# Reshaping a minibinder for a bacterial SCP2 domain

A methionine on a helix lay at the heart of the site, with a lysine and several aromatic rings of the binder gathered around it. It belonged to our target, a bacterial SCP2 domain-containing protein.

Target sequence: MSADQVAAVLARLPELVNRREPLVRRGRFFSGEFLVEADGVPVHVKVHEGRIETVEKGPFRMRAWRFAIRAEADAWLRFWEPVPAPGYHDVIAMGRLGVARLEGDLQPLMANLRYIKEVLASPRGTVGAR

Starting minibinder, 90 residues: FGPPTPEDVRYEARGIEVAREILRSQGYEPPEEIEAKAFRNLEGRPVVGVYPHEDIYISVELNEDSLAVRKATFLLTDEGREIIIYDENQ

Structure prediction before any mutation:
């Protein structure tokens, strides 16, 4: 999987997330911006009260974000498998395995972890179906 | 953060110990196994994030050397209700 393919998957987050009212409700206390990076190519995700407002592929010159999740594109492919292998089932597990690096202000990530996990996992079952 | 360092394991063990006490104080029975993750906050201090249940988040900020609790909060994530259990600056 390439970094451009990862960015294309992430570009679908508004449609995959915002139609799911229970998921939006889970994130209603979170508003903020974070990066998802594959093979050095960042994607900026902006959230407002649990809705995905924008998703934009970098590079960026001066873009604000609170936390970043960085991995190889192939790690994101494994993460999006319908039944991921142990260690690839969520971003915390990927961090412990050493295949992802989490950086920045991790307090909002941890406080909203279930929401962020579900957002990032929302493409499962749709990657490779097309 | 990445794979846990030996210091992370030490912080996580202390954070879990504190989280069990907090859970009981809030009327919850601590589960047998508790997941925790140590990280550094923006001030560089160790914080242990603890998820004993899917809707409960406990944050424990520690003194790096003594492991004394500097701050601890209990968050019902689905309700957005945060309780400050302890704050050394109160």
């Amino acid at each position: 999987m390439s970094a451009d393919q990862v960015a294309a998957v992430l570009a679908r987050l508004p449609e995959l997330v915002n139609r799911r009212e229970p998921l939006v409700r889970r994130g209603r206390f979170f508003s903020g911006e974070f990066l998802v990076e594959a093979d050095g190519v960042p994607v900026h995700v902006k959230v407002h009260e649990g809705r995905i407002e924008t998703v934009e592929k970098g590079p960026f010159r001066m873009r604000a974000w609170r936390f970043a999740i960085r991995a190889e594109a192939d790690a994101w492919l494994r993460f999006w498998e319908p039944v991921p292998a142990p260690g690839y089932h969520d971003v915390i597990a990927m961090g412990r395995l050493g295949v992802a690096r989490l950086e920045g202000d991790l307090q909002p990530l941890m406080a909203n972890l279930r929401y962020i996990k579900e957002v990032l996992a929302s493409p499962r079952g749709t990657v490779g179906a097309r | 953060f990445g794979p846990p360092t030996p210091e992370d394991v030490r912080y996580e063990a202390r954070g879990i110990e504190v989280a069990r006490e907090i859970l009981r104080s809030q009327g919850y029975e601590p589960p047998e196994e508790i997941e925790a993750k140590a990280f550094r906050n923006l001030e560089g201090r160790p914080v242990v994030g603890v998820y004993p249940h899917e809707d409960i988040y406990i944050s424990v900020e520690l003194n790096e050397d003594s492991l004394a609790v500097r701050k601890a909060t209990f968050l019902l994530t689905d309700e957005g209700r945060e309780i400050i259990i302890y704050d050394e600056n109160q």

Every structure and every change in binding here was computed, and none was measured.

That methionine was the target's Met110, and around it hydrophobic residues were interspersed with arginines. Each round mutated the best binder so far, which we will call the reference.

## 1. Tyr57 to Val

Changing Tyr57 to Val, on the binder's third strand, was computed to be highly unfavorable. The tyrosine had rested against the target's Met110 and Ala111, whereas valine only grazed them, probably because it was too short to fill the space.

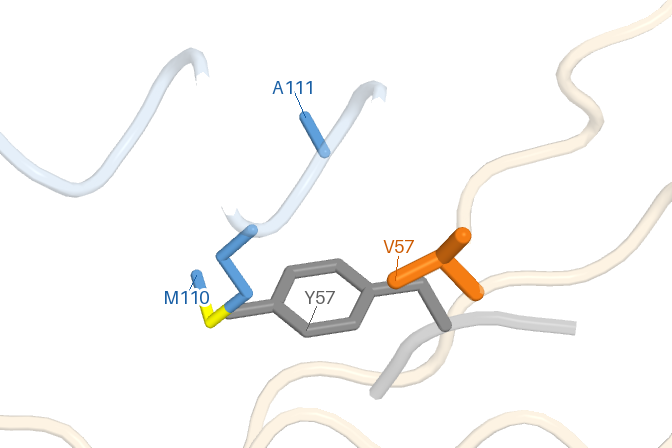
Tyr57 to Val, with the old side chain gray, the new one orange, and target residues Met110 and Ala111 blue. These views use one predicted model apiece and draw its polar contacts as dashes; a bond that most other predictions lack is treated as absent in the text.

## 2. Pro3 to Ile

Pro3 to Ile, in the binder's N-terminal loop, was predicted to be tolerated. Isoleucine stayed against the target's Gly98 and added a backbone hydrogen bond to its Gly95. This brought no clear advantage, so the reference stood.

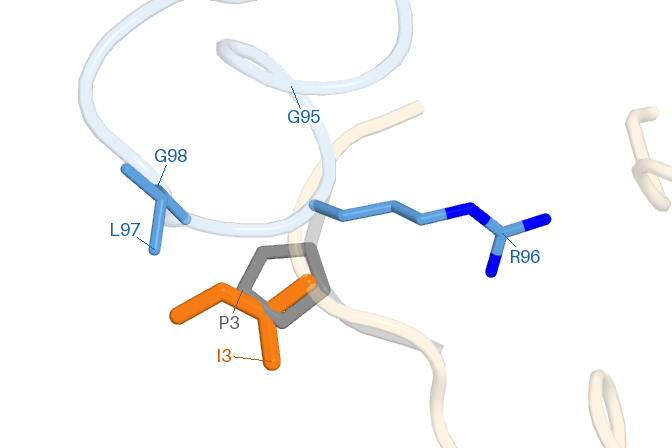
Pro3 to Ile beside target residues Gly95 through Gly98.

## 3. Gly2 to Ser and Phe39 to Asn

With Gly2 to Ser and Phe39 to Asn, the modelled interaction got much weaker. Gly2 had made little contact, but Phe39, on the first strand, had covered the target's Leu106, Gln107 and Met110. A small polar amide plausibly suited that patch poorly, although the variant could not be placed reliably and neither mutation was tested alone.

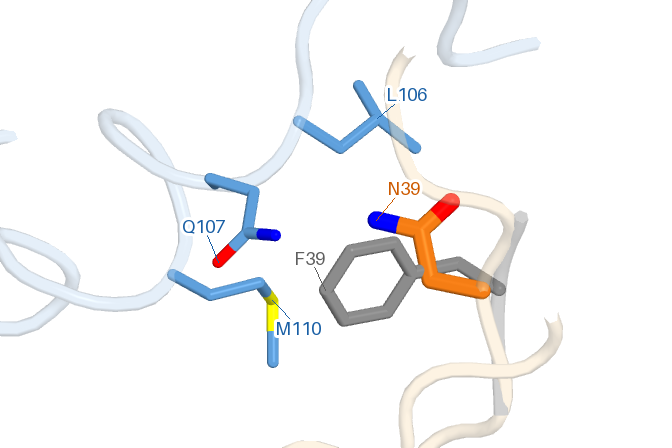
Phe39 to Asn, laid onto the earlier pose, with target residues Leu106, Gln107 and Met110.

## 4. Glu54 to Tyr and Tyr57 to Asn

The variant combining Glu54 to Tyr and Tyr57 to Asn was expected to be a far weaker binder. Loop position 54 traded its salt bridge with the target's Arg114 for hydrogen bonds to that residue and to target Arg26. Asn57 bonded to the target backbone at Ala111 but no longer lay against Met110, suggesting that polar contacts could not replace the ring.

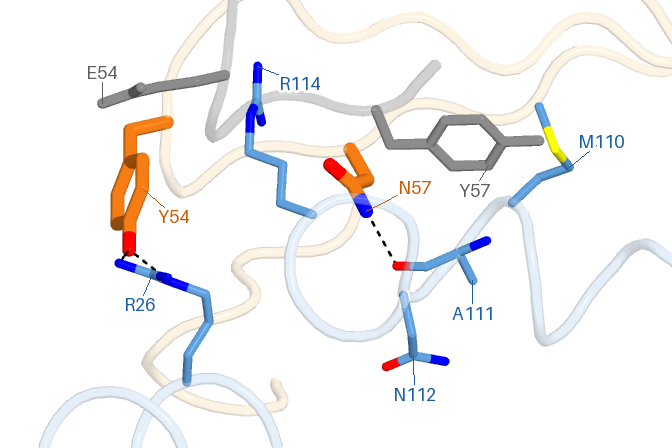
Glu54 to Tyr and Tyr57 to Asn near target residues Arg26, Met110, Ala111 and Arg114.

## 5. Gly15 to Ala

Gly15 to Ala was predicted to be advantageous, and it entered the reference. Neither residue made steady contact with the target from this position in the first helix. Alanine favors helices more than glycine does, so it may have steadied the fold. Contacts elsewhere came and went without clearly explaining the gain.

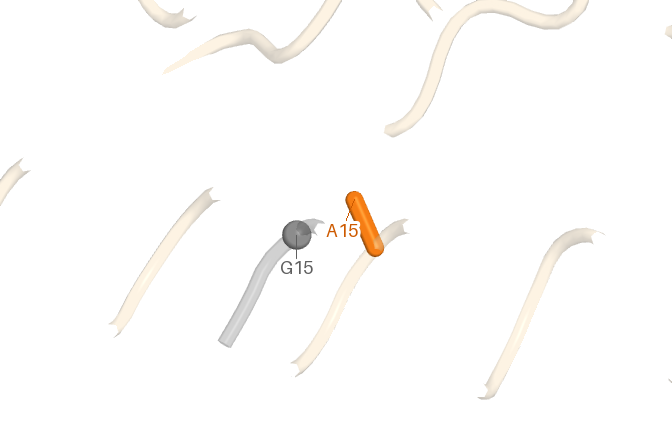
Gly15 to Ala, with no target residue near enough to draw.

## 6. Asn41 to His and Thr77 to Phe

Together, Asn41 to His and Thr77 to Phe were computed to be very unfavorable. Asn41, on the first strand, had lacked a steady partner, and loop residue Thr77 had only brushed the target's Phe29 and Ala111. The variant's position on the target was uncertain, and the contacts left the loss unexplained.

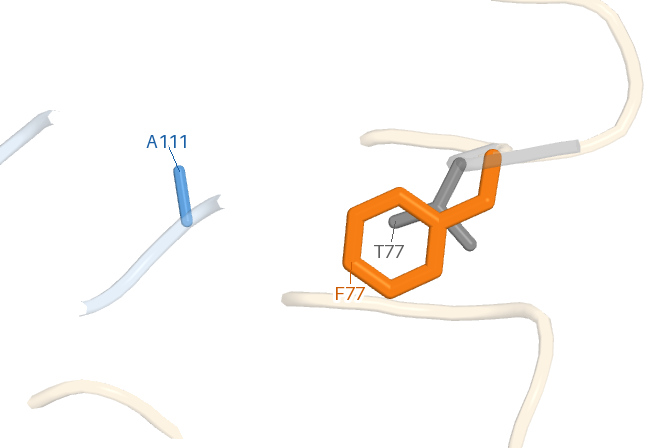
Thr77 to Phe, superimposed on the earlier pose, beside target Ala111.

## 7. Glu54 to Asp and Thr77 to Ile

The modelled interaction got stronger with Glu54 to Asp and Thr77 to Ile, and both were carried forward. The shorter acid kept the salt bridge to the target's Arg114 while no longer lying against it. Ile77 made only glancing contact with the target's Arg26, Phe29 and Ala111. These small differences did not reveal which mutation helped.

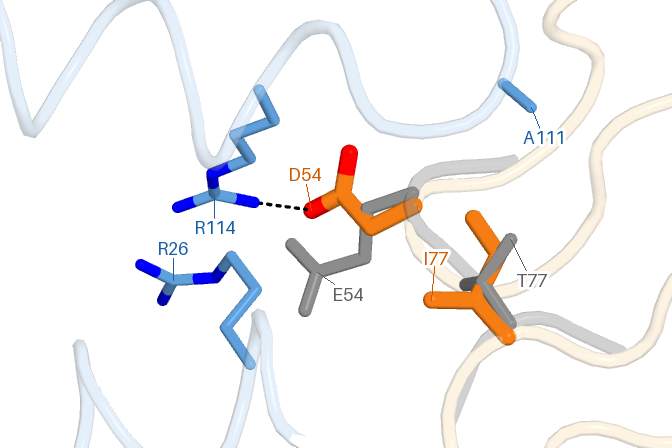
Glu54 to Asp and Thr77 to Ile with target residues Arg26, Ala111 and Arg114.

## 8. Phe39 to Tyr

Phe39 to Tyr was computed to be about neutral and was not adopted. Tyrosine covered the target's Leu106, Gln107 and Met110 just as phenylalanine had. The ring apparently did the work, with room to spare for a hydroxyl.

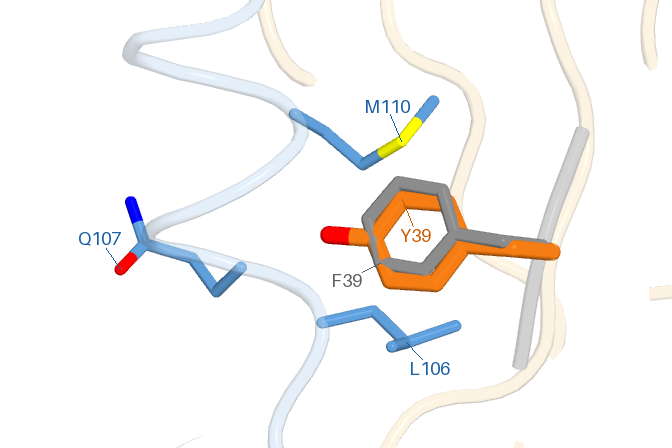
Phe39 to Tyr against target residues Leu106, Gln107 and Met110.

## 9. Ala36 to Met and Tyr51 to Lys

Pairing Ala36 to Met with Tyr51 to Lys was predicted to be severely damaging. Met36, on the first strand, gained a backbone hydrogen bond to the target's Arg96. Loop position 51 moved its hydrogen bond along the target backbone from Met110 to Ala111. Meanwhile, the binder's Phe1 and Lys37 came away from target Ile92, so disturbed hydrophobic packing may have been the cost.

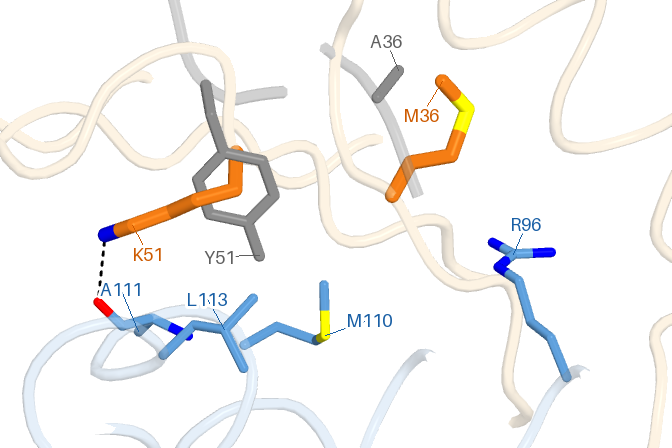
Tyr51 to Lys and Ala36 to Met with target residues Arg96, Met110, Ala111 and Leu113.

## 10. Phe1 to Leu and Phe39 to Leu

A much weaker binder was expected from Phe1 to Leu with Phe39 to Leu. At the N-terminus, Phe1 had nestled among the target's Ile92, Gly95, Leu102 and Leu106. Of these, leucine retained only Leu102, backbone hydrogen bond included, while Leu39 lost target Gln107. Hydrophobic character alone seemed insufficient at one or both positions.

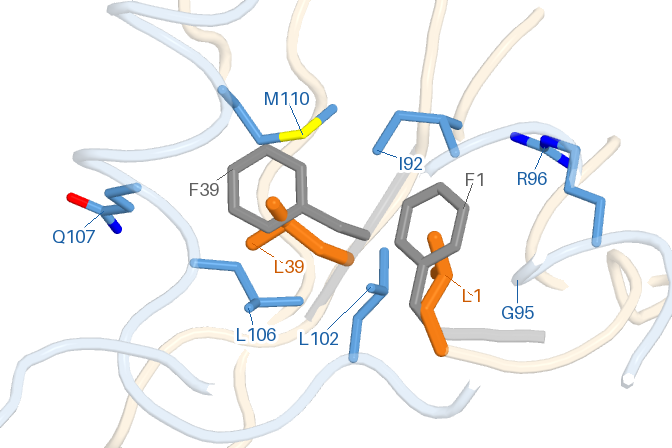
Phe1 to Leu and Phe39 to Leu among target residues including Ile92, Leu102, Leu106 and Gln107.

## 11. Phe1 to Arg and Phe39 to Ile

Phe1 to Arg and Phe39 to Ile were jointly computed to be strongly unfavorable. No dependable arrangement of the complex emerged. Judging from the old contacts, the pair put a charge into a hydrophobic spot and removed a broad ring from the target's Leu106 and Met110, and either could have hurt.

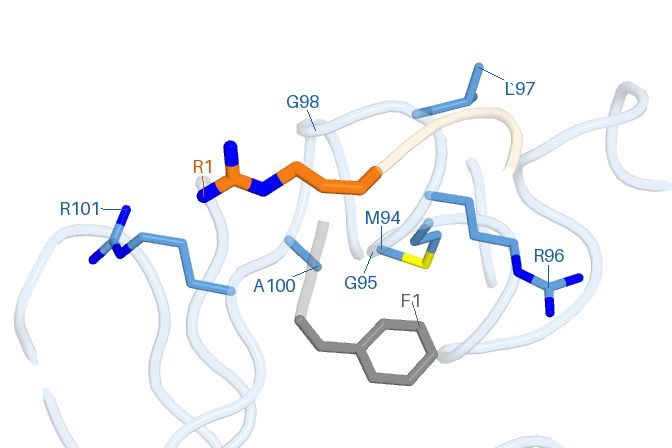
Phe1 to Arg, laid onto the earlier pose, near target residues including Gly95, Arg96 and Arg101.

## 12. Phe39 to Val and Leu75 to Met

After Phe39 to Val and Leu75 to Met, the modelled interaction became far weaker. Val39 failed to reach the target's Gln107, and the binder's Phe1 lost target Ile92. Position 75, on the fourth strand, merely skimmed target Ala111 before and after, making the missing ring the likelier, though unproven, cause.

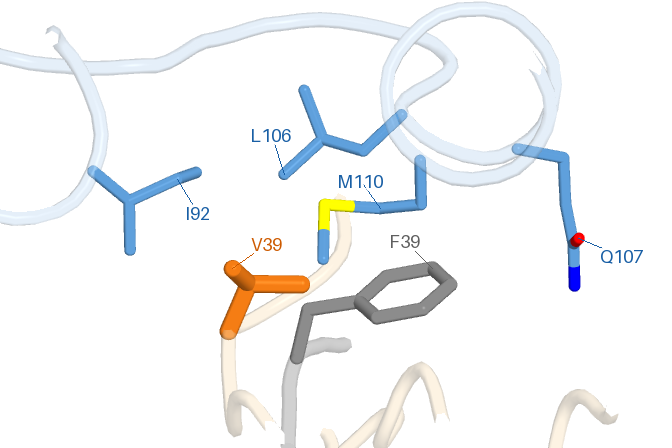
Phe39 to Val with target residues Ile92, Leu106, Gln107 and Met110.

## 13. Pro3 to Asn

This round's mutation, Pro3 to Asn, was predicted to be damaging. Proline had leaned on the target's Arg96 in this reference, and asparagine formed a backbone hydrogen bond there instead. The binder's Glu12 also lost its salt bridge to that arginine, so the new bond perhaps cost more than it returned.

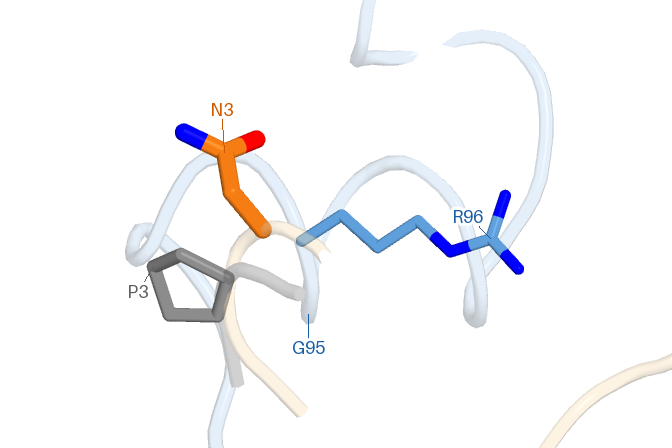
Pro3 to Asn beside target residues Gly95 and Arg96.

## 14. Pro4 to Leu and Lys37 to Tyr

The variant with Pro4 to Leu and Lys37 to Tyr was expected to be a stronger binder and became the reference. Lys37, on the first strand, had held its positive charge near the target's Arg96 and Lys117. Tyrosine removed that charge while staying against target Ile92 and Leu113. Leu4 lay on Arg96 as proline had, and the binder's Gly2 gained a backbone hydrogen bond to it. Relief of repulsion was a plausible explanation, but the mutations were never separated.

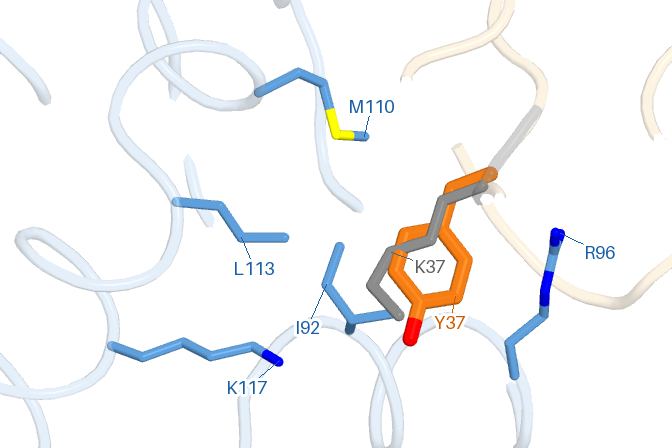
Lys37 to Tyr among target residues Ile92, Arg96, Met110, Leu113 and Lys117.

## 15. Tyr57 to Trp and Glu79 to Ile

Tyr57 to Trp with Glu79 to Ile was computed to be very unfavorable. Tryptophan met the target's Leu106 and Met110, leaving Ala111, while loop position 79 remained marginal. The whole binder shifted, and its Phe1 lost target Arg96 and Met110. The larger ring may not have fitted where tyrosine did.

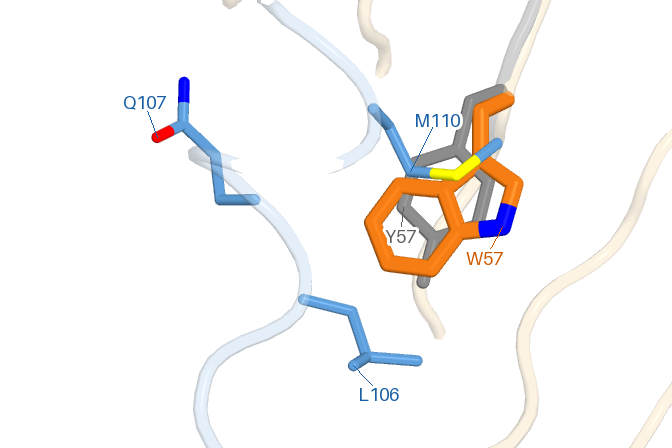
Tyr57 to Trp, with the old binder laid onto the new pose, beside target residues Leu106, Gln107 and Met110.

## 16. Asp54 to His and Asp78 to Asn

The modelled interaction hardly changed with Asp54 to His and Asp78 to Asn, so the reference stayed. These loop positions gave up their salt bridges, the former to the target's Arg114 and the latter to its Arg25 and Arg28, although a backbone hydrogen bond to Arg28 survived. The bridges seemingly added little, as often happens where water competes for charges.

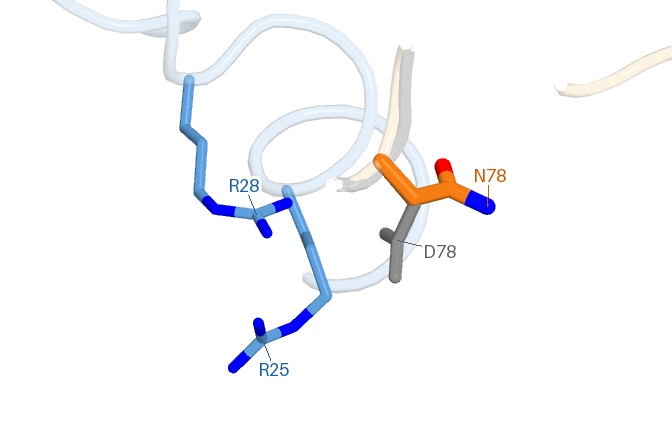
Asp78 to Asn with target residues Arg25 and Arg28.

## 17. Leu4 to Tyr and Ser59 to Ala

Leu4 to Tyr and Ser59 to Ala were predicted to be tolerated, without displacing the reference. Tyrosine rested on the target's Arg96 like leucine and proline before it, suggesting a permissive spot. Position 59, on the third strand, had no lasting target contact either way.

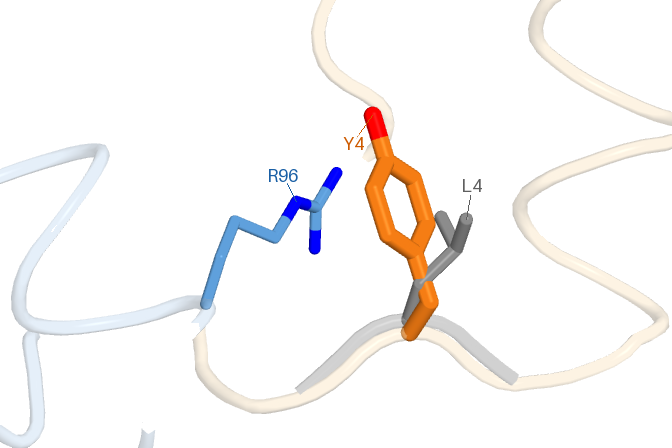
Leu4 to Tyr beside target Arg96.

## 18. Pro3 to Tyr and Asp78 to Tyr

An about equally strong binder was expected from Pro3 to Tyr with Asp78 to Tyr, and neither was kept. Tyr3 lay along the target's Leu97 as well as Gly98. Tyr78 exchanged salt bridges for packing against the target's Arg25 and Arg26 and a hydrogen bond to the latter, apparently a fair trade.

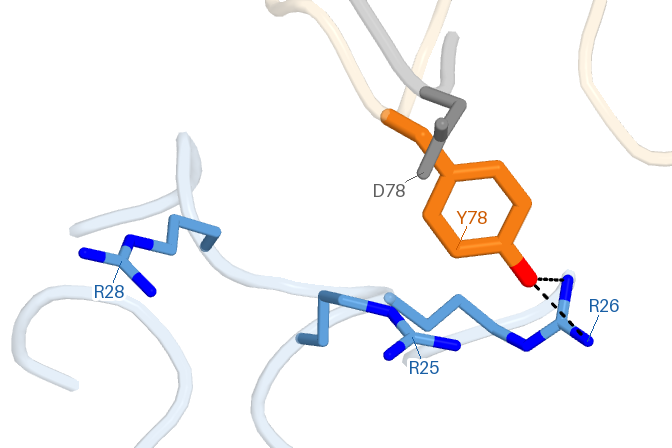
Asp78 to Tyr with target residues Arg25, Arg26 and Arg28.

## The final design and what the target asked of it

The best design was the reference from round 14, expected to be a much stronger binder than the start. It carried Pro4 to Leu, Gly15 to Ala, Lys37 to Tyr, Glu54 to Asp and Thr77 to Ile.

Final sequence: FGPLTPEDVRYEARAIEVAREILRSQGYEPPEEIEAYAFRNLEGRPVVGVYPHDDIYISVELNEDSLAVRKATFLLIDEGREIIIYDENQ

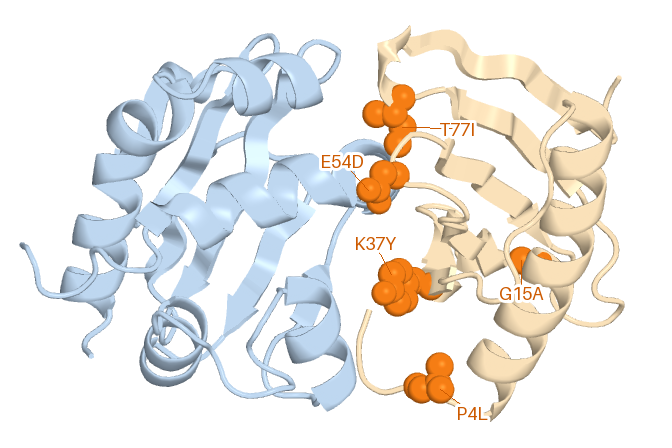
The final complex, with the target pale blue, the binder pale orange, and side chains that differ from the start as orange spheres.

The predictions favored an aromatic face over the target's hydrophobic patch. The binder's Phe1 met target Ile92 and Leu102, while its Phe39, Tyr51 and Tyr57 surrounded target Met110. Position 57 preferred tyrosine, and position 39 accepted phenylalanine or tyrosine. The case for keeping rings at positions 1, 39 and 51 rested on paired mutations.

Around that core, the predictions favored helix-friendly alanine at binder position 15, uncharged Tyr37 together with Leu4, and Asp54 together with Ile77. The binder's Asp8 and Glu12 paired with target Arg96, whereas the acids at 54 and 78 appeared replaceable. The predictions argued against asparagine at position 3 and, more tentatively, a positive charge at 37 or tryptophan at 57. Above all, they disfavored trading the central rings for smaller or charged side chains.